# Nanobody design against an Allomuricauda heavy metal transporter

This site posed the problem of recognizing charged and nonpolar surfaces side by side. Two strand glutamates lay near exposed backbone groups, which need well-aimed hydrogen bonds once covered, and near a patch of methionine, alanine, proline and valine. The target was a heavy metal transporter from Allomuricauda, possibly a single domain of it, and the binder was a 125-residue nanobody. All structures and binding effects here were predicted by computer and are not experimental results.

Target sequence: MMATIEIQNLNCGGCANSIKKNLEKLEGVSKIQVNVEKSEVMFEPASELHVEKAKESLKGLGYPAIDDANSISSKARSYMSCATGRLLQH

Starting nanobody: QVQLVESGGGLVQAGGSLRLSCAASGRTDSINAMGWFRQAPGKEREFVAAIRWRRGSTYYADSVKGRFTISRDNAKNTVYLQMNSLKPEDTAVYYCAAARRRVIFIGDSDEYDYWGQGTQVTVSS

Computed backbone of the complex, before any changes:
């Protein structure tokens, strides 16, 4: 059963790679897909607990779920990740 | 309180098309997603398609991808299901559903709070 989480602050493909790489470190989260156009992260969780762990990881990366608080520091973290990714894309 | 009314069902030949409509009324500002499920006699209810109200993202069951299109008209609080290339296996009662909270498991009927009465779609060979 695939979980689909709407997130905030997702603006570019470089951000998508960072999200995927960090979620791959979590136990109980597999088949990770990031859709930049929809601002969504999809994955197969082992349980509802693992959905909450994925949300916490996303929040720490600066991509809180759409129903979570979006702070100035969350926006700053996501902006820096996306800017770095764009500079490296050439 | 949200009321959902489906329309547009009927009898159609295989290969034909139908367009279902679902009009929402009541406290429609509480809707975060709408979708379609279907149930054939003797089968479990299955997911067909969904659309997120705010962002407009769409989702489809594998069995209908490329044939069915979900869309919405925000001004009318109405969602549509355009069904093309219909097959006898699409025969079912089609239910409109709405969720008041953000849906995580898109195809899970337990995520949806409001349901219409259903409209019959029959596809003859």
């Amino acid at each position: 059963m695939m979980a689909t989480i709407e997130i905030q602050n997702l603006n570019c493909g470089g951000c998508a790679n960072s999200i995927k790489k960090n979620l791959e470190k979590l136990e109980g989260v597999s088949k990770i897909q990031v859709n930049v156009e929809k601002s969504e992260v999809m994955f197969e969780p082992a349980s509802e607990l693992h959905v909450e762990k994925a949300k916490e990881s996303l929040k720490g990366l600066g991509y809180p779920a759409i129903d979570d608080a979006n702070s100035i520091s969350s926006k700053a973290r996501s902006y820096m990740s996306c800017a770095t990714g764009r500079l490296l894309q050439h | 309180q949200v009321q959902l009314v489906e329309s547009g069902g009927g009898l159609v030949q295989a290969g034909g098309s139908l367009r279902l409509s679902c009009a929402a009324s009541g406290r429609t500002d509480s809707i975060n997603a709408m979708g379609w499920f279907r149930q054939a006699p003797g089968k479990e209810r299955e997911f067909v398609a969904a659309i997120r109200w705010r962002r407009g993202s769409t989702y489809y069951a594998d069995s209908v991808k490329g044939r069915f299109t979900i869309s919405r008209d925000n001004a009318k609080n109405t969602v549509y299901l355009q069904m093309n290339s219909l097959k006898p296996e699409d025969t079912a009662v089609y239910y409109c559903a709405a969720a008041r909270r953000r849906v995580i498991f898109i195809g899970d009927s337990d995520e949806y709070d409001y349901w219409g009465q259903g409209t019959q779609v029959t596809v003859s060979s």

Residues were numbered sequentially along each chain, not by an antibody scheme. Each mutation was made in the binder and compared with the baseline, the best design up to that point, which at first was the starting nanobody.

Trial 1. R55K changed a CDR2 arginine that lay against target E6 and I66, formed a salt bridge with E6, and hydrogen-bonded to the backbone of I7 and S39. What R55K did to predicted binding was leave it about as it was, and the baseline was unchanged. Lysine exchanged all those contacts for a hydrogen bond to the target's K38 backbone. A long, flexible cation apparently sufficed here, though the contacts did not explain why so much could be lost so cheaply.

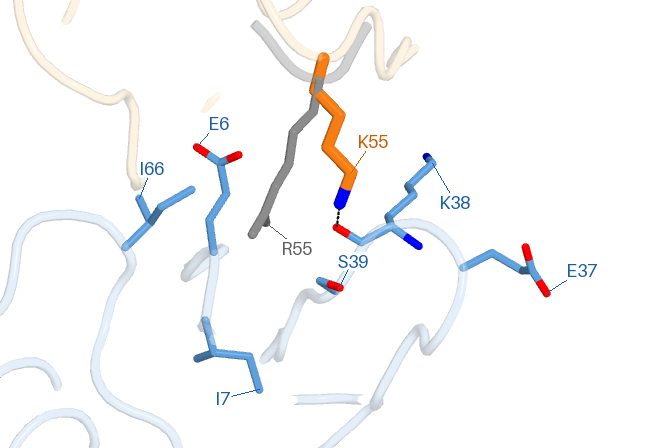
R55K near target E6, I7, K38, S39 and I66, with the old side chain gray, the new one orange and target residues blue. These views use one predicted model apiece and draw its polar contacts as dashes; the description keeps to bonds found in a majority of the models.

Trial 2. R55H put a ring in place of the same arginine, which reached target E6, I7, S39 and I66. With this mutation, recognition of the target was predicted to deteriorate sharply, and it was dropped. No reliable binding arrangement emerged. Histidine is shorter and mostly uncharged, so it probably could not stand in for either arginine or lysine.

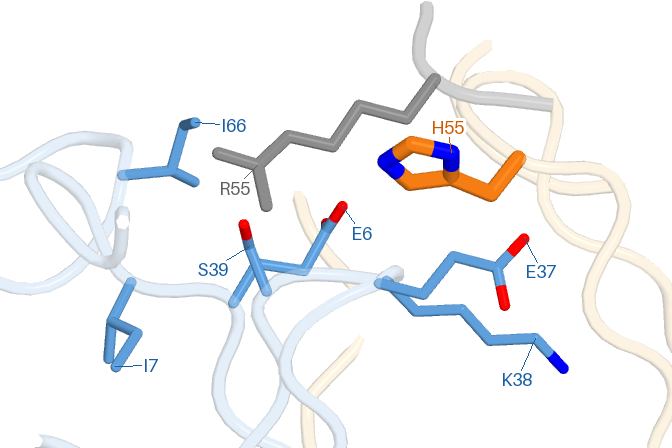
R55H with target E6, I7, K38, S39 and I66.

Trial 3. S57R enlarged a CDR2 serine that only grazed target K38 and E40. Predicted affinity after S57R stood far below that of the baseline, so serine stayed. The complex could not be modelled with confidence. Arginine might have paired with E40, but its bulk, or its charge beside K38, may have outweighed that.

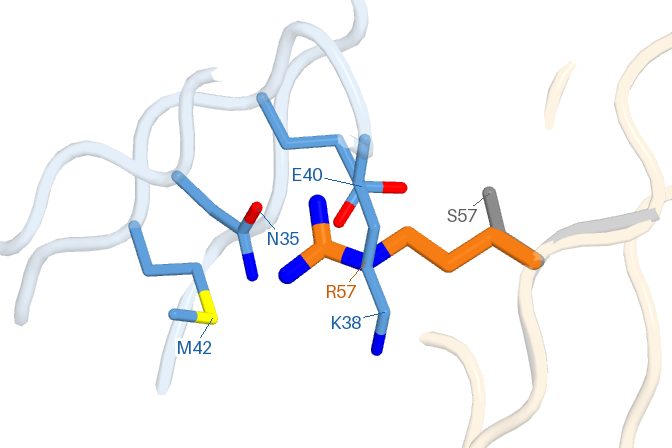
S57R laid onto the earlier design's pose, near target N35, K38, E40 and M42.

Trial 4. R55L made a nonpolar residue of the arginine that bonded to target E6 and the I7 and S39 backbone. The predicted effect was to weaken binding, and arginine was retained. Leucine rested against target K38, while binder R52 gained a hydrogen bond to the target's T4 backbone, Y59 met T4, and F105 met V51. These gains apparently did not compensate for losing a long, charged hydrogen-bond donor.

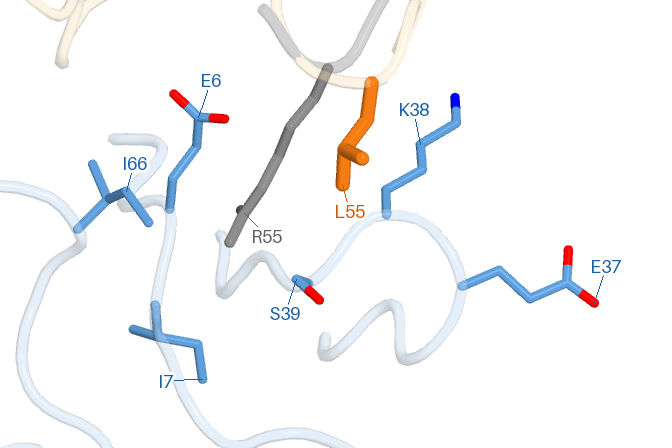
R55L with target E6, I7, K38, S39 and I66.

Trial 5. I104L moved the branch point of a CDR3 isoleucine that touched target A3 and V51 and shared a backbone-to-backbone hydrogen bond with T4. Recognition was expected to suffer greatly if this change was made, so it was rejected. The binder had no dependable placement. Isoleucine branches at the β-carbon, which favors an extended backbone, and leucine may have supported the pairing with T4 less well.

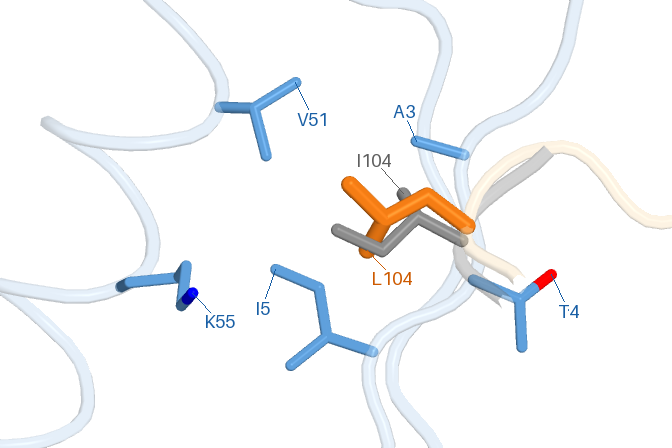
I104L with target A3, T4, I5 and V51.

Trial 6. F105I replaced the CDR3 phenylalanine nestled among target M1, M2, A3 and P45. Computed affinity fell well below the baseline's, and the mutation was discarded. The resulting complex was too uncertain to interpret. A compact, branched side chain probably could not cover this patch as a flat ring did.

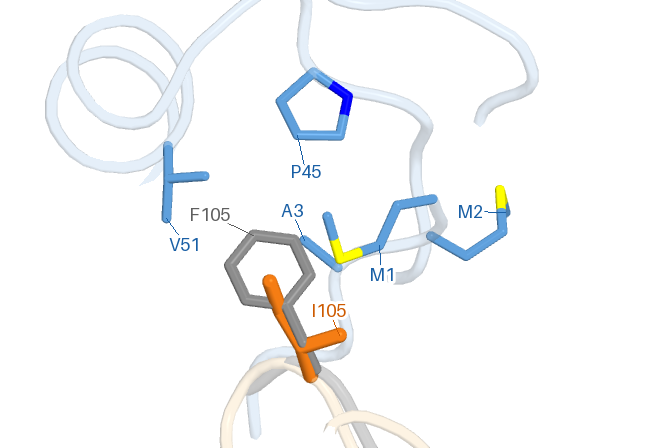
F105I laid onto the earlier design's pose, among target M1, M2, A3, P45 and V51.

Trial 7. I104G removed the side chain that met target A3 and V51 beside the backbone bond to T4. What this did to modelled binding was weaken it severely, so isoleucine stayed. No trustworthy pose was found. Glycine could still make a backbone bond in principle, but it offered no nonpolar side chain and probably loosened the loop.

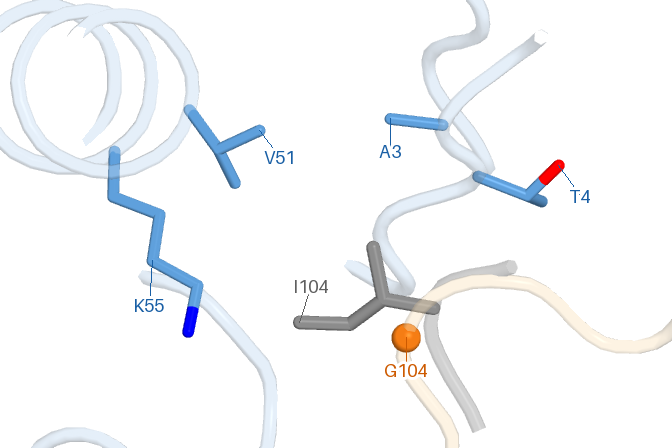
I104G laid onto the earlier design's pose, near target A3, T4 and V51.

Trial 8. F105L put leucine where the ring had contacted target M1, M2, A3 and P45. With it, recognition was predicted to deteriorate greatly, and the baseline stood. The binding geometry was unresolved. Together with F105I, this suggested that hydrophobicity alone was insufficient and that the ring's size or shape mattered.

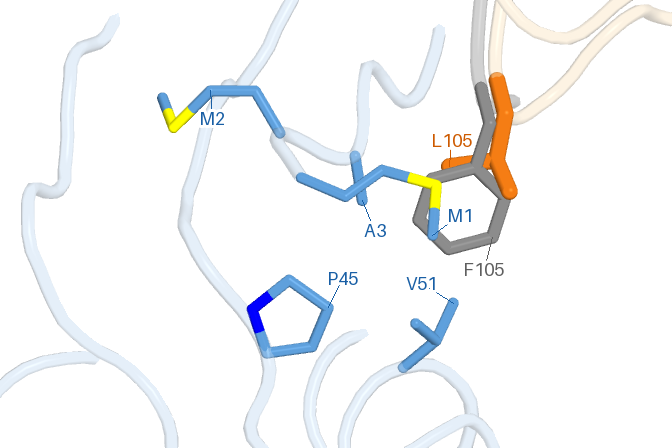
F105L laid onto the earlier design's pose, among target M1, M2, A3, P45 and V51.

Trial 9. Y59I changed a CDR2 tyrosine that both lay against target E40 and hydrogen-bonded to it. Expected affinity stood far beneath that of the baseline, so tyrosine was kept. The variant could not be placed reliably. Isoleucine lacks both the ring and the hydroxyl, and either loss could have been responsible.

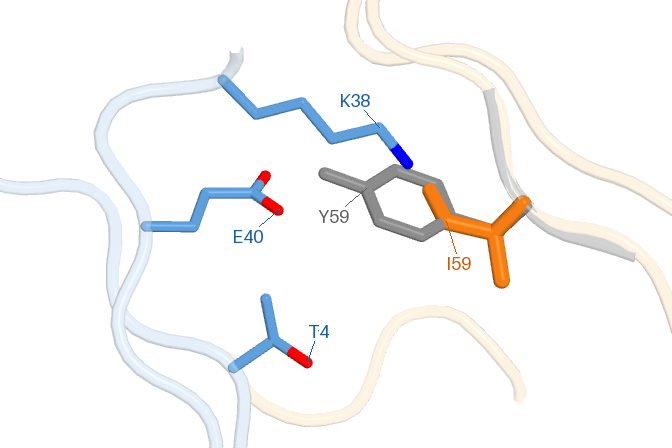
Y59I laid onto the earlier design's pose, near target T4, K38 and E40.

Trial 10. R52N shortened and neutralized a CDR2 arginine that rested on target E6 and formed salt bridges with E6 and E40. Its effect was to weaken predicted binding drastically, and it was not adopted. No convincing complex resulted. Asparagine can donate hydrogen bonds, but it probably lacked the reach and charge that this acidic surface called for.

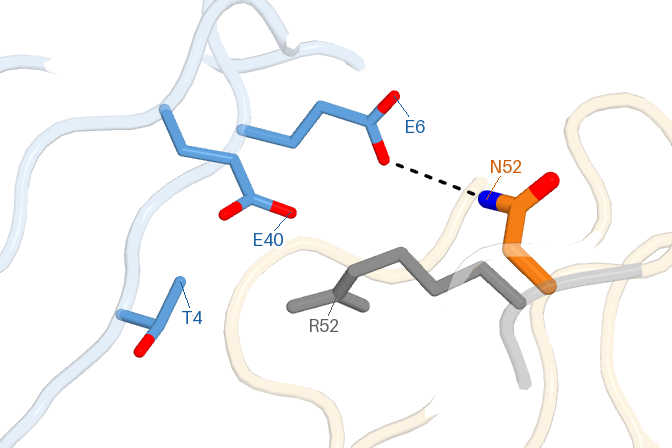
R52N with target T4, E6 and E40.

Trial 11. S57N introduced an amide at the serine that had made only marginal contact with target K38 and E40. With this mutation, recognition was predicted to improve, and the variant became the baseline. N57 lay against K38 and hydrogen-bonded to its backbone and to E40. Binder R52 also gained a bond to the target's T4 backbone, while R55 no longer pressed against E6. A modest, neutral side chain seemed to reach partners that serine missed without the bulk or charge of arginine.

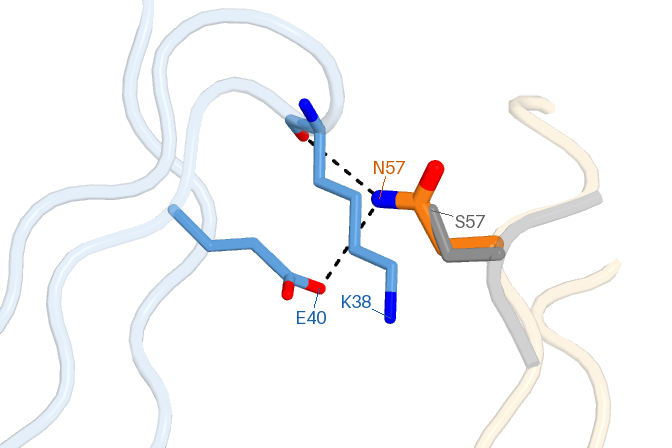
S57N with target K38 and E40.

Trial 12. I104V trimmed one carbon from the isoleucine, which in the new baseline touched target A3 and paired with the T4 backbone. Predicted affinity stood about level with the baseline's, and isoleucine was retained. Valine preserved both contacts and added one with target I5. Since leucine and glycine had fared badly, the β-branch common to valine and isoleucine was probably the important feature.

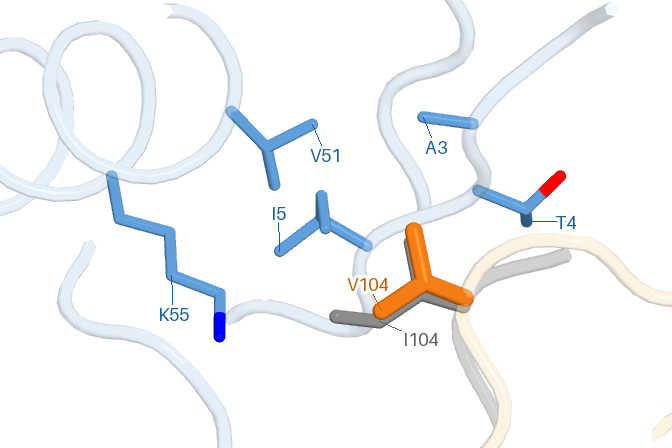
I104V with target A3, T4, I5 and V51.

Trial 13. Y59V placed a small branched residue where tyrosine contacted and hydrogen-bonded to target E40. What it did to computed binding was weaken it greatly, so it was set aside. The binder's position was again uncertain. Like isoleucine, valine was probably too short and nonpolar to engage the glutamate.

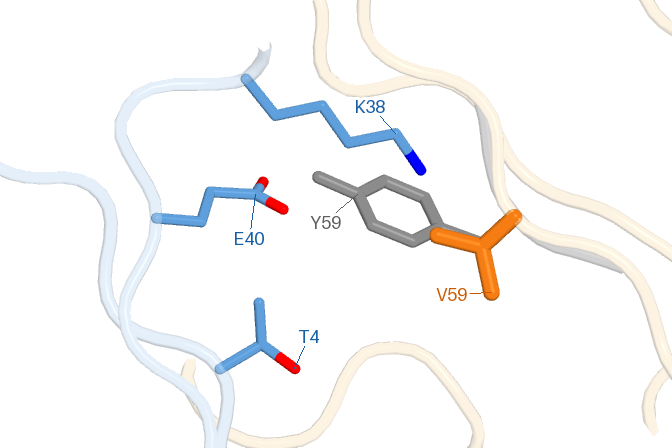
Y59V laid onto the earlier design's pose, near target T4, K38 and E40.

Trial 14. F105G deleted the ring that covered target M1, M2, A3 and P45. Recognition was expected to deteriorate steeply without it, and the baseline was unchanged. Modelling gave no credible arrangement. Glycine presumably left the patch uncovered, consistent with the need for a broad side chain suggested by isoleucine and leucine.

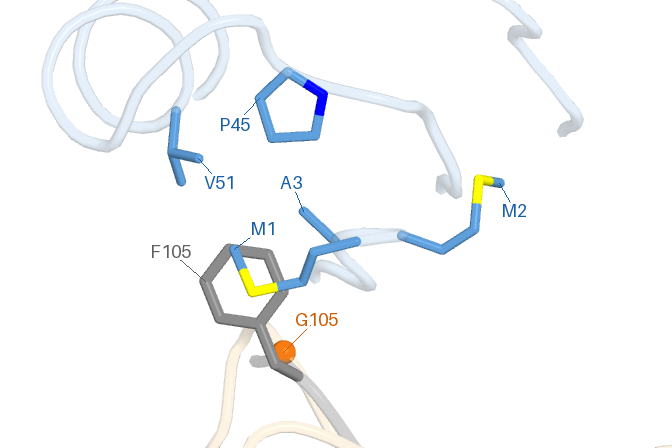
F105G with target M1, M2, A3, P45 and V51.

Trial 15. R102Y replaced a CDR3 arginine that leaned on target I66 and D67 without forming a salt bridge. Predicted affinity after R102Y stood far above that of the baseline, and S57N+R102Y became the new baseline. Y102 lay against E6 and I66 and hydrogen-bonded to both the side chain and the backbone of E6. Binder R54 gained a bond to the target's I66 backbone, N57 switched its bond from E40 to E6, and Y59 met T4. The salt bridges from R52 to E40 and from R55 to E6 disappeared. Tyrosine's combination of ring surface and hydrogen bonding probably suited this spot, although the surrounding rearrangement may also have contributed.

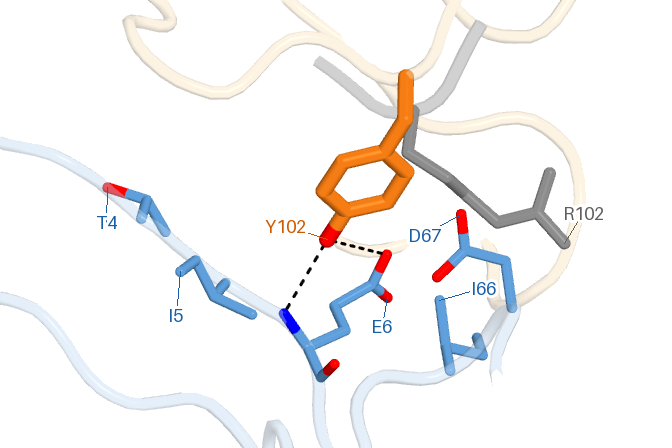
R102Y with target T4, I5, E6, I66 and D67.

Trial 16. R52T changed the arginine that now rested on target E6, formed a salt bridge with it and hydrogen-bonded to the T4 backbone. The predicted effect was to weaken binding greatly, so arginine stayed. Threonine still touched E6 and hydrogen-bonded to it, but the salt bridge and T4 bond were gone. Binder R55 also lost its bond to the target's S39 backbone, while gaining packing there. As with asparagine, a short neutral residue seemed a poor substitute for a long cation.

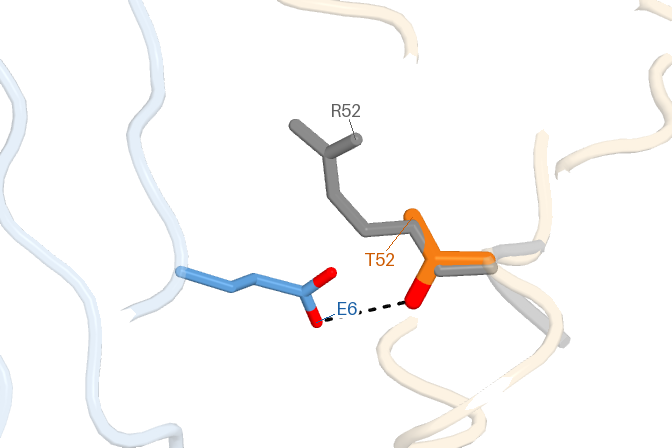
R52T beside target E6, with the old binder laid onto the new pose.

Trial 17. R55K was made on the S57N+R102Y baseline, where the arginine touched target E6 and I66 and hydrogen-bonded to the backbone of I7 and S39. In this setting, recognition was predicted to deteriorate sharply, and the mutation was rejected. Lysine made only a salt bridge with E6. Binder R52 and N57 regained their bonds to target E40, but the R54–I66, N57–E6 and Y59–T4 contacts that had arrived with Y102 were lost. Arginine's backbone bonds may have supported that newer network, which would explain why the same mutation had been tolerated in trial 1.

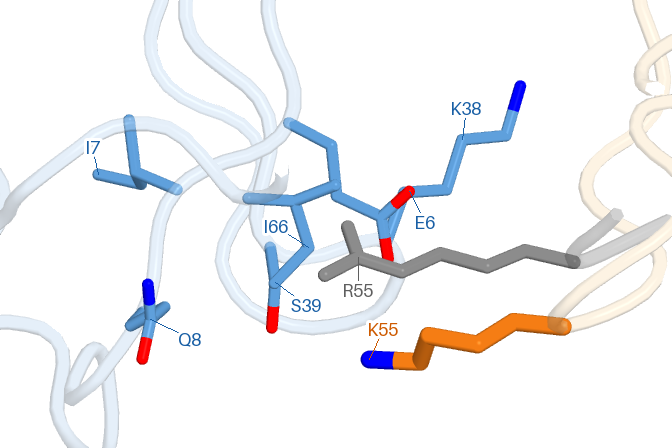
R55K with target E6, I7, Q8, K38, S39 and I66.

The best design overall was S57N+R102Y, predicted to bind far better than the starting nanobody and modelled with a confident interface.

Final nanobody: QVQLVESGGGLVQAGGSLRLSCAASGRTDSINAMGWFRQAPGKEREFVAAIRWRRGNTYYADSVKGRFTISRDNAKNTVYLQMNSLKPEDTAVYYCAAARRYVIFIGDSDEYDYWGQGTQVTVSS

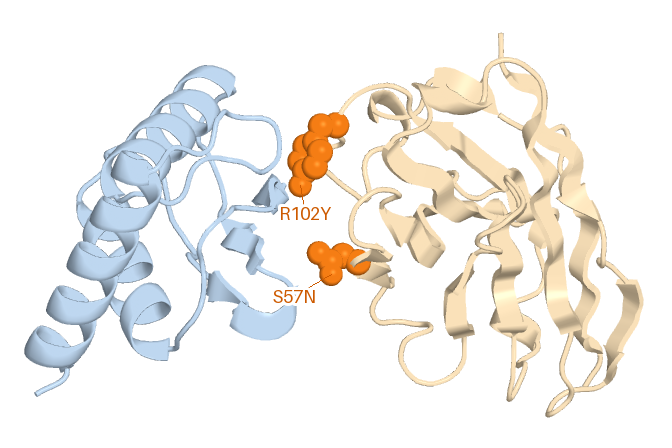
The final complex, with the target pale blue, the binder pale orange and the side chains that differ from the start as orange spheres.

The predictions favored a binder that surrounded target E6 with polar partners and also satisfied the nearby backbone. In CDR2, that meant arginine at 52 for E6 and the T4 backbone, arginine at 55 for the I7 and S39 backbone, asparagine at 57 for K38 and E6, and tyrosine at 59 for E40. In CDR3, they favored tyrosine at 102 against target E6 and I66, a β-branched isoleucine or valine at 104 beside the T4 strand, and phenylalanine at 105 over M1, M2, A3 and P45. Binder R54, T58 and D108 contacted target I66, K38 and M1, respectively, but were not varied.

The predictions disfavored short neutral residues at 52, histidine or leucine at 55, arginine at 57, leucine or glycine at 104, and aliphatic or glycine replacements for the rings at 59 and 105. Lysine at 55 was tolerated in the starting design but not alongside N57 and Y102. Charge pairing alone was a poor guide, since the largest predicted gain came with fewer salt bridges and with added packing and backbone hydrogen bonds.